Q: The target is a DUF2577 domain-containing protein from Eubacteriales, possibly just one domain of it: MQRFINTLKQISENERQAALPMTICFGKVIALSPFRVQIDQKLVLTKEFFIVKSGVSASSFKVGDVLILFRNDGGQKYLVFDKKGAL

The starting binder is an antibody Fv: VH: QVQLVESGPGLVQPSQSLSITCTVSGFSLTDYAVHWVRQSPGKGLEWLGVIYLNGVTYYNAAFISRLSITKDNSKSQVFFKMNSLQPNDTAVYYCDRTSADDESHAYWGQGTLVTVSA VL: DVLMTQSPLSLPVSLGDQASISCRSSQTLDSGFFDTYVEWYLQKPGQSPKLLIYKVSNRSYGVPDRFSGSGSGTDFTLKISRVEAEDLGVYYCFQTSDDPLTFGGGTKLEIK

This is the structural model for those sequences.
Amino acid sequence: MQRFINTLKQISENERQAALPMTICFGKVIALSPFRVQIDQKLVLTKEFFIVKSGVSASSFKVGDVLILFRNDGGQKYLVFDKKGAL
Amino acid sequence: QVQLVESGPGLVQPSQSLSITCTVSGFSLTDYAVHWVRQSPGKGLEWLGVIYLNGVTYYNAAFISRLSITKDNSKSQVFFKMNSLQPNDTAVYYCDRTSADDESHAYWGQGTLVTVSA
Amino acid sequence: DVLMTQSPLSLPVSLGDQASISCRSSQTLDSGFFDTYVEWYLQKPGQSPKLLIYKVSNRSYGVPDRFSGSGSGTDFTLKISRVEAEDLGVYYCFQTSDDPLTFGGGTKLEIK
């Protein structure tokens, strides 16, 4: 009984890890050189975590801008969409 | 008009901690990052770390275990602390505001010599 | 770490000569979205470094137009079209594209 329960817990843990779905999140630009974006108080992303579209430069942003980011499945990469606008 | 001035102890005993204060004027620490760099004959110029306008820090991995940078925005001061100094930490220590914060300018302090006795 | 290798280590010149200083990175620096961040500094004896060039090719405020920067990828160059006495000192390249931020070893421009 206990080994069966432990196996189910391991399967559930693996599914939870794999089910890190794509989500919208926000990051604040804290530096352009090197490129640094703060997601929360303890998480700062550097350039290797980003996917970017061609024809756009990070210098189009300013320090303090809030970016709209799409975090991919697995949470390993972030697509830079654009800066957050006012409604 | 922009000025940075480092104030440090001059002489430090081995295994002791180094504390340097960078006092800035002509700009606000809420608007600009401050970097720390040292210069020694053996290793030349080395970037040590940065404190950003919102207080986030980023350190050179070679120093991260013994380096702490903090600031007081209301006093216009940045505080550099490095633990466990050894003789090869003898260098001139600078605080600076890089061109990345103002693309047409960079501003460096005059530096402070720190000697770690052998 | 990105190693920035400067050449030559010493560059003797006569006043009025053109000077060329090279800086090579150990890996390709960014272009496109992240831009390329290579700076050039001049340090005179007893002084802190002074910015000449930022973002590869842009002159800092007050820097004479005889200074020019160029390059991409791994190869970056500072040129001085006509060396003046005030240009003598040690030149450093500096990259801020990758962590940790790293300086070149320096090139001493001196009178022959």
């Amino acid at each position: 009984m206990q080994r069966f329960i432990n196996t189910l817990k391991q399967i559930s843990e693996n599914e939870r890890q794999a089910a890190l779905p794509m989500t919208i999140c926000f990051g604040k630009v804290i530096a352009l050189s090197p490129f640094r974006v703060q997601i929360d108080q303890k998480l700062v992303l550097t350039k290797e975590f980003f996917i970017v579209k061609s024809g756009v430069s990070a210098s189009s942003f300013k320090v303090g801008d809030v970016l709209i980011l799409f975090r991919n499945d697995g949470g390993q990469k972030y697509l830079v969409f654009d800066k957050k606008g006012a409604l | 008009q922009v000025q940075l001035v480092e104030s440090g102890p001059g002489l430090v005993q081995p295994s002791q901690s180094l504390s340097i204060t960078c006092t800035v004027s002509g700009f606000s620490l809420t608007d600009y990052a401050v970097h720390w760099v040292r210069q020694s004959p053996g290793k030349g110029l080395e970037w040590l770390g940065v404190i950003y306008l919102n207080g986030v820090t980023y350190y050179n991995a070679a120093f991260i275990s013994r380096l702490s940078i903090t600031k007081d925005n209301s006093k216009s001061q940045v505080f550099f602390k490095m633990n466990s100094l050894q003789p090869n930490d003898t260098a001139v220590y600078y605080c600076d505001r890089t061109s990345a914060d103002d693309e047409s300018h960079a501003y460096w302090g005059q530096g402070t010599l720190v000697t770690v006795s052998a | 770490d990105v190693l920035m290798t400067q050449s030559p280590l010493s560059l003797p010149v006569s006043l009025g000569d053109q000077a060329s200083i090279s800086c090579r990175s150990s890996q390709t620096l960014d272009s496109g979205f992240f831009d390329t961040y290579v700076e050039w500094y001049l340090q005179k004896p007893g002084q802190s470094p002074k910015l000449l060039i930022y973002k590869v090719s842009n002159r800092s405020y007050g820097v004479p137009d005889r200074f020019s920067g160029s390059g991409s990828g791994t190869d970056f160059t500072l040129k001085i079209s006509r060396v003046e006495a005030e240009d003598l000192g040690v030149y450093y390249c500096f990259q801020t594209s990758d962590d940790p931020l790293t300086f070149g070893g320096g090139t001493k421009l001196e009178i022959k």

How does it sit on the target?

A: All structures and binding outcomes here are computed, not measured. Numbering runs sequentially along each chain; antibody residues are marked heavy or light, and the rest are the target's. Heavy CDR-H2 lies across a strand surface that includes I30, R36, Q38 and V44. Light CDR-L1 reaches F35, K47 and the stretch from V52 to F61, while light CDR-L3 meets S33, P34, R36 and K47.

Q: In deciding what to keep, should we expect the light S97→V candidate to bind worse than the starting design?

A: Yes, it is predicted to bind worse. Light S97, in CDR-L3, makes a backbone hydrogen bond to K47, whereas valine yields no reliable pose. Its branched side chain may disturb the loop shape behind that bond. The starting design remains the working design.

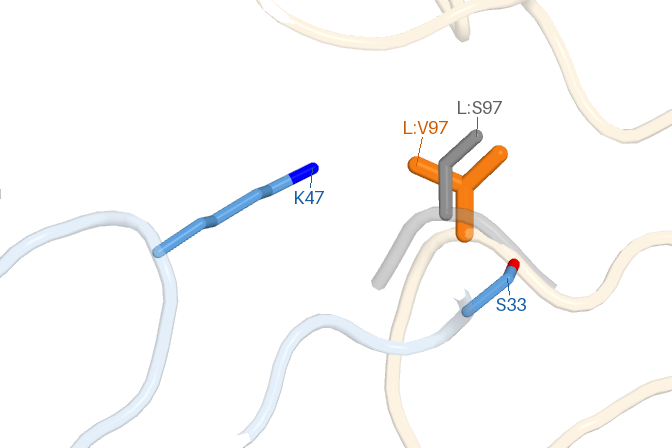
Light S97→V near target S33 and K47, with the old side chain gray, the new one orange and target residues blue. These views use one predicted model apiece and draw its polar contacts as dashes; the text goes by what most predictions agree on, which may be fewer bonds.

Q: True or false: light D99→Y and the working design bind about equally.

A: True, as modelled. Light D99, in CDR-L3, forms a salt bridge with R36. With tyrosine the antibody sits differently, and the new residue rests against I30 and hydrogen-bonds to Q38. Those contacts may offset the lost charge pair, but aspartate stays.

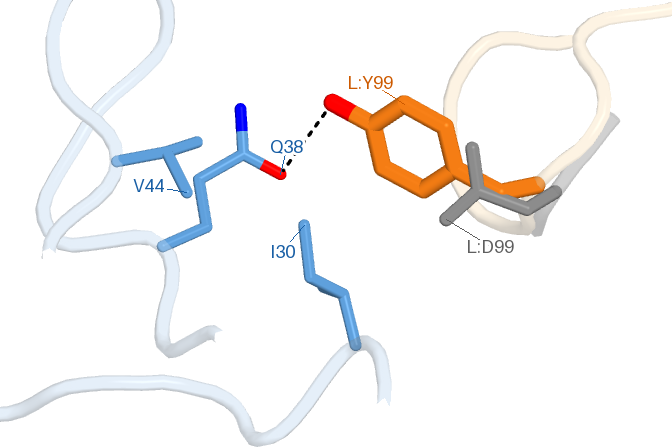
Light D99→Y with target I30, Q38 and V44, the old binder laid onto the new pose.

Q: Would light K55→Q strengthen the grip?

A: No, predicted binding stays roughly where it is. Light K55, in CDR-L2, only grazes S59, and glutamine makes no lasting contact. Light D35 gains a hydrogen bond to the S59 backbone, without evident benefit. This position seems peripheral, and lysine is kept.

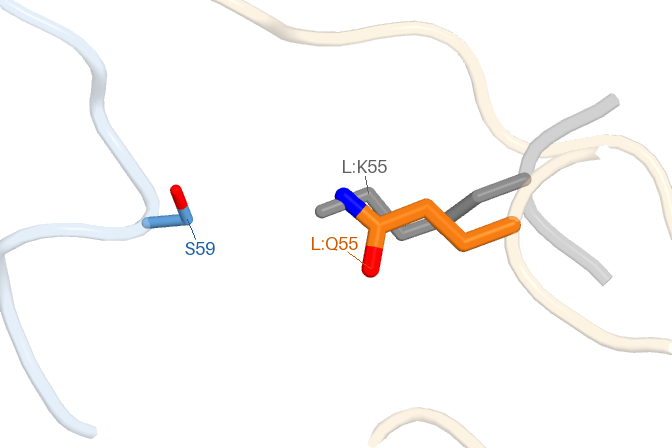
Light K55→Q beside target S59.

Q: Is binding preserved with heavy A100→Y?

A: No, it is predicted to fall. Heavy A100, in CDR-H3, just brushes S33. Tyrosine reaches V63, but light D35 loses its hydrogen bond to S59. Accommodating the large ring may shift the fit elsewhere, so alanine stays.

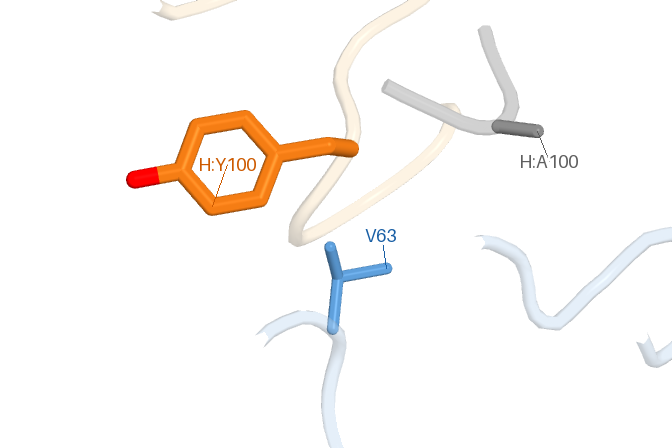
Heavy A100→Y near target V63, the old binder laid onto the new pose.

Q: Should light D30→Y bind worse than the working design?

A: Yes, the prediction is worse. Light D30, in CDR-L1, lies against K47 and forms a salt bridge with it. Tyrosine removes the negative charge and adds bulk, and no dependable pose emerges. The charge pair probably matters, and aspartate is retained.

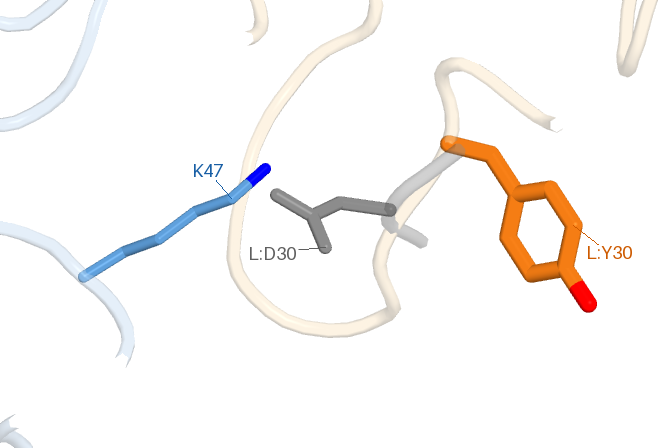
Light D30→Y beside target K47.

Q: Suppose I claim that heavy Y58→F binds about as well as the working design. True or false?

A: False; it is predicted to bind better. Heavy Y58, in CDR-H2, packs against R36. Phenylalanine keeps that contact and adds V44 and T46. Without the hydroxyl, the ring probably settles more easily against their nonpolar groups. This candidate becomes the working design.

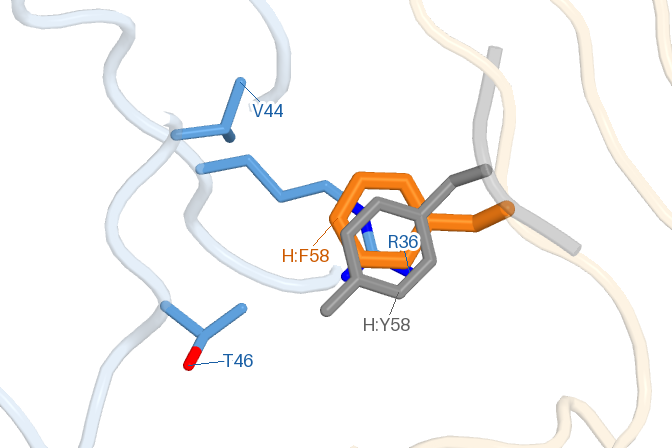
Heavy Y58→F with target R36, V44 and T46.

Q: Would heavy D101→E tighten the hold?

A: No, computed binding is about the same. Heavy D101, in CDR-H3, hardly reaches V63, and the longer glutamate finds no steady partner. The charge is unchanged and apparently little used, so the replacement is not adopted.

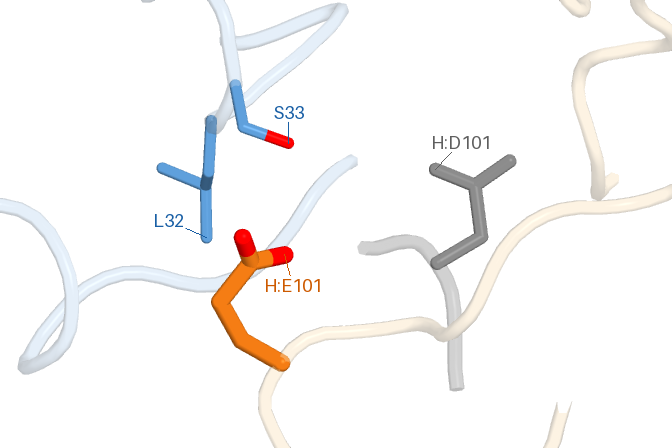
Heavy D101→E near target L32 and S33, the old binder laid onto the new pose.

Q: Does binding hold up with heavy F58→M?

A: No, predicted binding is reduced. Where heavy F58 covers R36, V44 and T46, methionine only skims R36. It is hydrophobic too, but a flexible chain seems a poor substitute for a flat ring here. Phenylalanine stays.

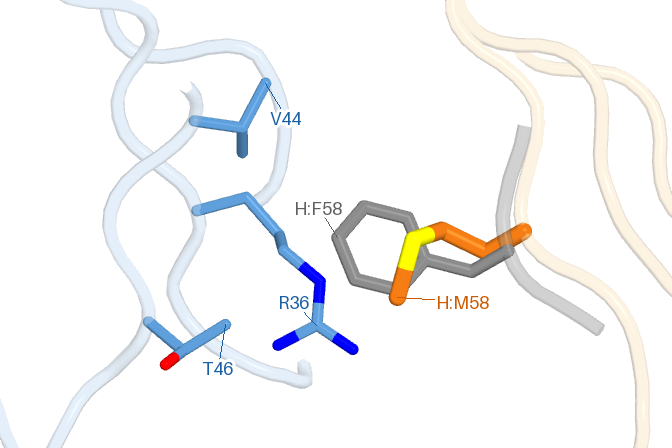
Heavy F58→M with target R36, V44 and T46.

Q: Should we expect weaker binding from light F33→I?

A: Yes, far weaker in the prediction. Light F33, in CDR-L1, nestles among F35, V52, V56, S57, A58, F61 and V80, and its backbone hydrogen-bonds to that of A58. Isoleucine keeps only V52. Light F34 picks up A58, but light D30 stops packing against K47 and light Y37 leaves L32. The shorter, branched side chain probably cannot fill this largely hydrophobic pocket, so phenylalanine remains.

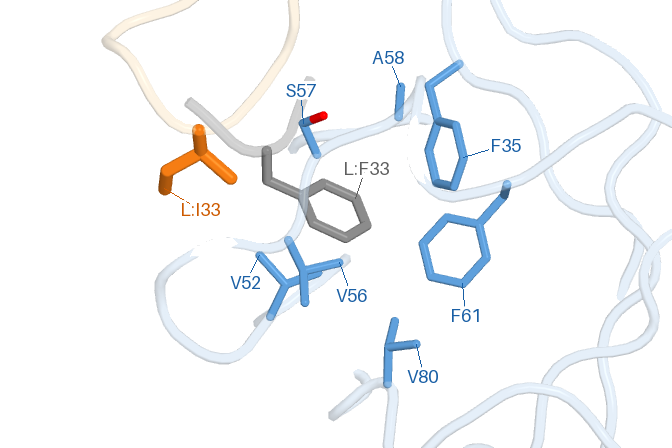
Light F33→I among target F35, V52, V56, S57, A58, F61 and V80.

Q: True or false: light D99→V binds about as well as the working design.

A: False; it is predicted to bind far worse. The R36 salt bridge disappears and the pose changes, leaving valine against I30. Tyrosine also reaches I30 but adds a hydrogen bond to Q38, a possible compensation that valine's side chain cannot offer. Aspartate stays.

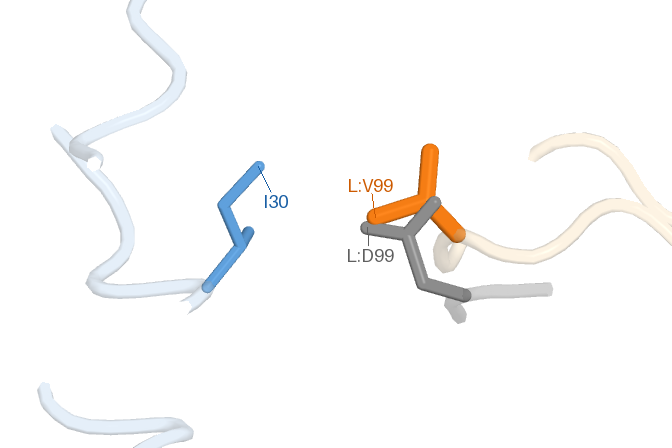
Light D99→V near target I30, the old binder laid onto the new pose.

Q: Would heavy Y52→F strengthen binding?

A: No, it greatly weakens the predicted grip. Heavy Y52, in CDR-H2, packs against I30, A31 and R36 and hydrogen-bonds to R36. Phenylalanine preserves the packing but loses the bond, and heavy V56 slips off I30. Unlike the hydroxyl at heavy 58, this one has a partner and seems to help position the loop. Tyrosine is kept.

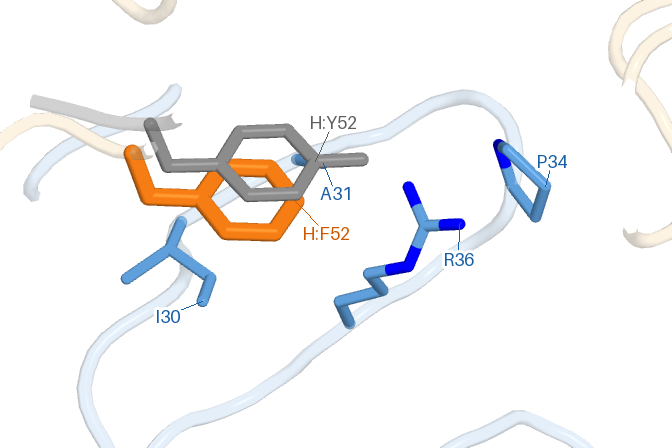
Heavy Y52→F with target I30, A31, P34 and R36.

Q: Is binding maintained in the light F34→W candidate?

A: No, modelled binding drops. Light F34, in CDR-L1, rests on F35 and K47. Tryptophan keeps both and adds F50, V52 and A58, but neighbouring light F33 loses touch with F35. The larger ring may crowd that neighbour, costing more than it gains. Phenylalanine stays.

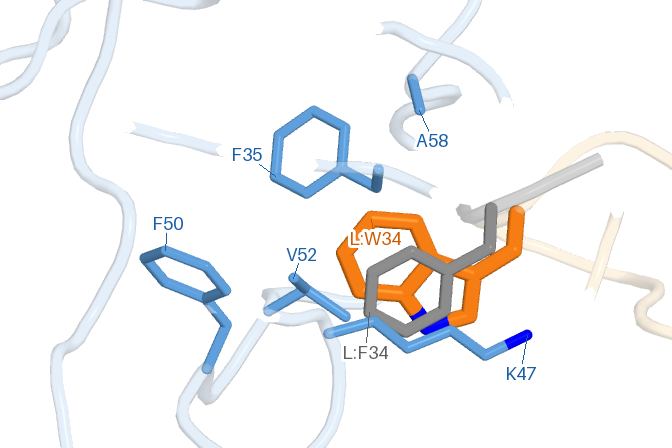
Light F34→W among target F35, K47, F50, V52 and A58.

Q: Is light D35→Q likely to bind worse than the working design?

A: No, it is expected to bind about the same. Light D35, in CDR-L1, hydrogen-bonds to S57 and S59. Glutamine keeps the S57 bond and leans against S59. These serines appear to accept a neutral polar partner, but with no gain, aspartate remains.

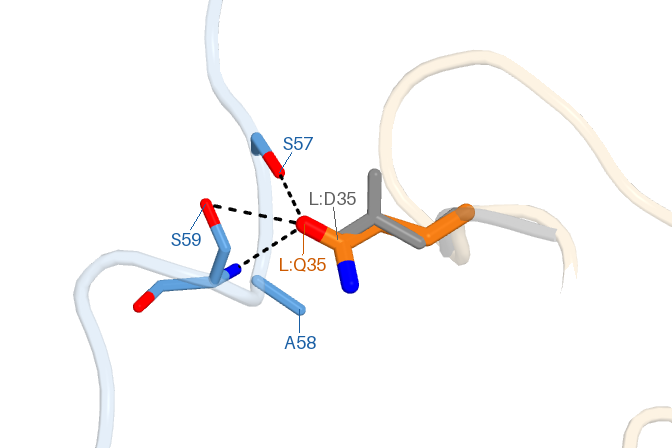
Light D35→Q with target S57, A58 and S59.

Q: The claim is that light D99→R and the working design bind about equally. Is that true?

A: No; predicted binding is far worse. Arginine puts a positive charge where aspartate pairs with R36, and no convincing pose results. Repulsion is a plausible cause, though there are no trustworthy contacts to confirm it. Aspartate is retained.

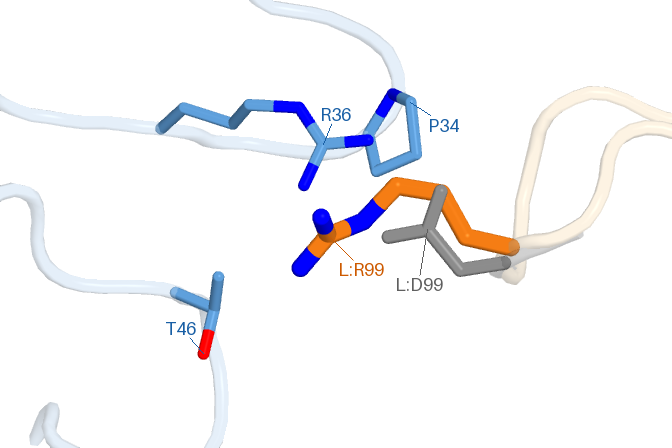
Light D99→R near target P34, R36 and T46, the candidate laid onto the earlier pose.

Q: Would light F33→L improve the grip?

A: No, it is computed to be much weaker. Like isoleucine, leucine holds only V52 of the pocket and loses the backbone bond to A58. Light F34 gains A58, but light D35 loses its bonds to S57 and S59. Together the replacements suggest that the pocket needs the ring's size and shape, beyond mere hydrophobicity. Phenylalanine stays.

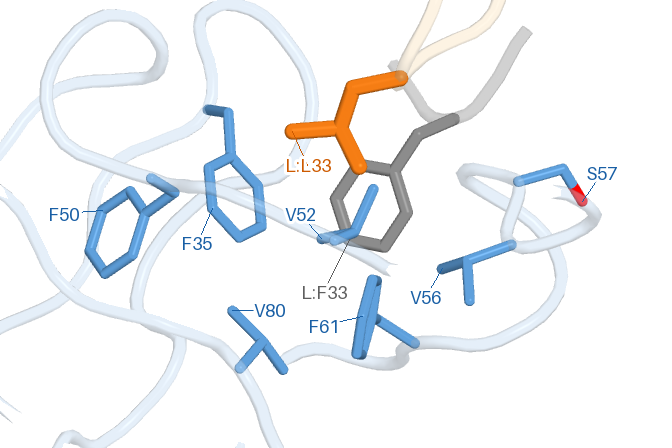
Light F33→L among target F35, F50, V52, V56, S57, F61 and V80.

Q: Does light L101→F preserve binding?

A: No, predicted binding declines. In CDR-L3, leucine and phenylalanine both pack against P34, and light F34 even gains a contact with F50. The contacts do not explain the decline. Leucine is kept.

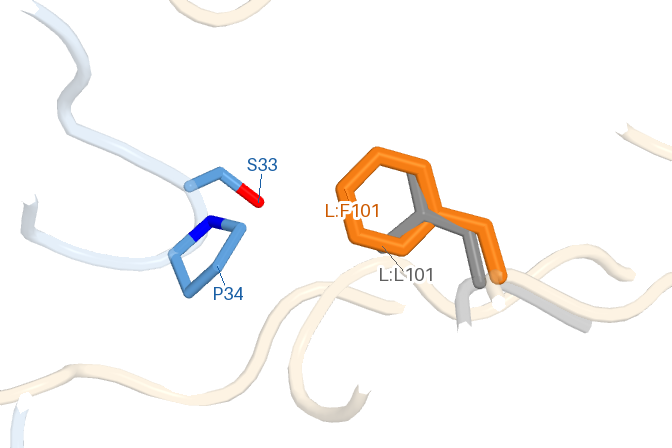
Light L101→F beside target S33 and P34.

Q: In weighing heavy L53→F, should we expect worse binding than from the working design?

A: No, it is predicted to bind better. Heavy L53, in CDR-H2, lies against I30 and V63. Phenylalanine keeps both and extends to K28. The broader ring probably covers more of this patch, including the nonpolar stem of the lysine. This candidate becomes the working design.

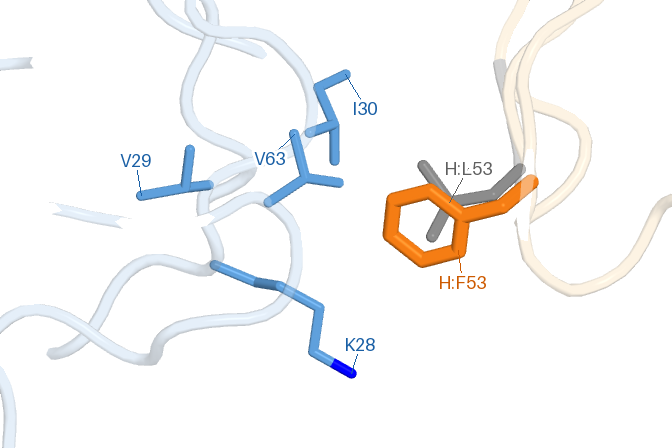
Heavy L53→F with target K28, V29, I30 and V63.

Q: Which design comes out best overall?

A: The one carrying heavy Y58→F and heavy L53→F. It is predicted to bind far better than the start, with moderate confidence in the modelled interface. Its sequence is: VH: QVQLVESGPGLVQPSQSLSITCTVSGFSLTDYAVHWVRQSPGKGLEWLGVIYFNGVTFYNAAFISRLSITKDNSKSQVFFKMNSLQPNDTAVYYCDRTSADDESHAYWGQGTLVTVSA VL: DVLMTQSPLSLPVSLGDQASISCRSSQTLDSGFFDTYVEWYLQKPGQSPKLLIYKVSNRSYGVPDRFSGSGSGTDFTLKISRVEAEDLGVYYCFQTSDDPLTFGGGTKLEIK

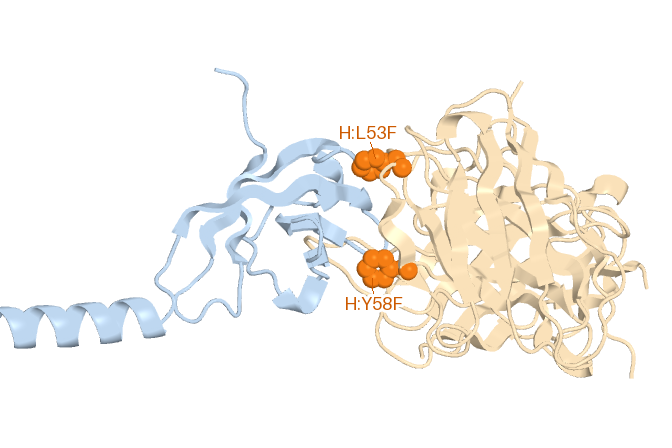
The whole final complex, with the target pale blue, the binder pale orange and side chains that differ from the start as orange spheres.

Q: What does this target want from a binder?

A: The predictions favor aromatic rings at particular sites. Phenylalanine at light 33 fills the pocket around F35, V52 and F61, with another at light 34 beside it. Phenylalanines at heavy 53 and heavy 58 cover the K28, I30 and V63 patch and the R36, V44 and T46 patch, while heavy 52 needs tyrosine for its hydrogen bond to R36.

They also favor acids facing the target's positive charges: light D30 at K47 and light D99 at R36, although tyrosine at light 99 does about as well in another pose. Light 35 accepts aspartate or glutamine, and the replacements at light 55 and heavy 101 make little difference.

The predictions argue against aliphatic substitutes at light 33 or heavy 58, valine or arginine at light 99, and valine at light 97. Larger rings also fare worse at light 30, light 34, light 101 and heavy 100. Added contact seems to help only when the existing packing and polar bonds survive, and even then it is no guarantee.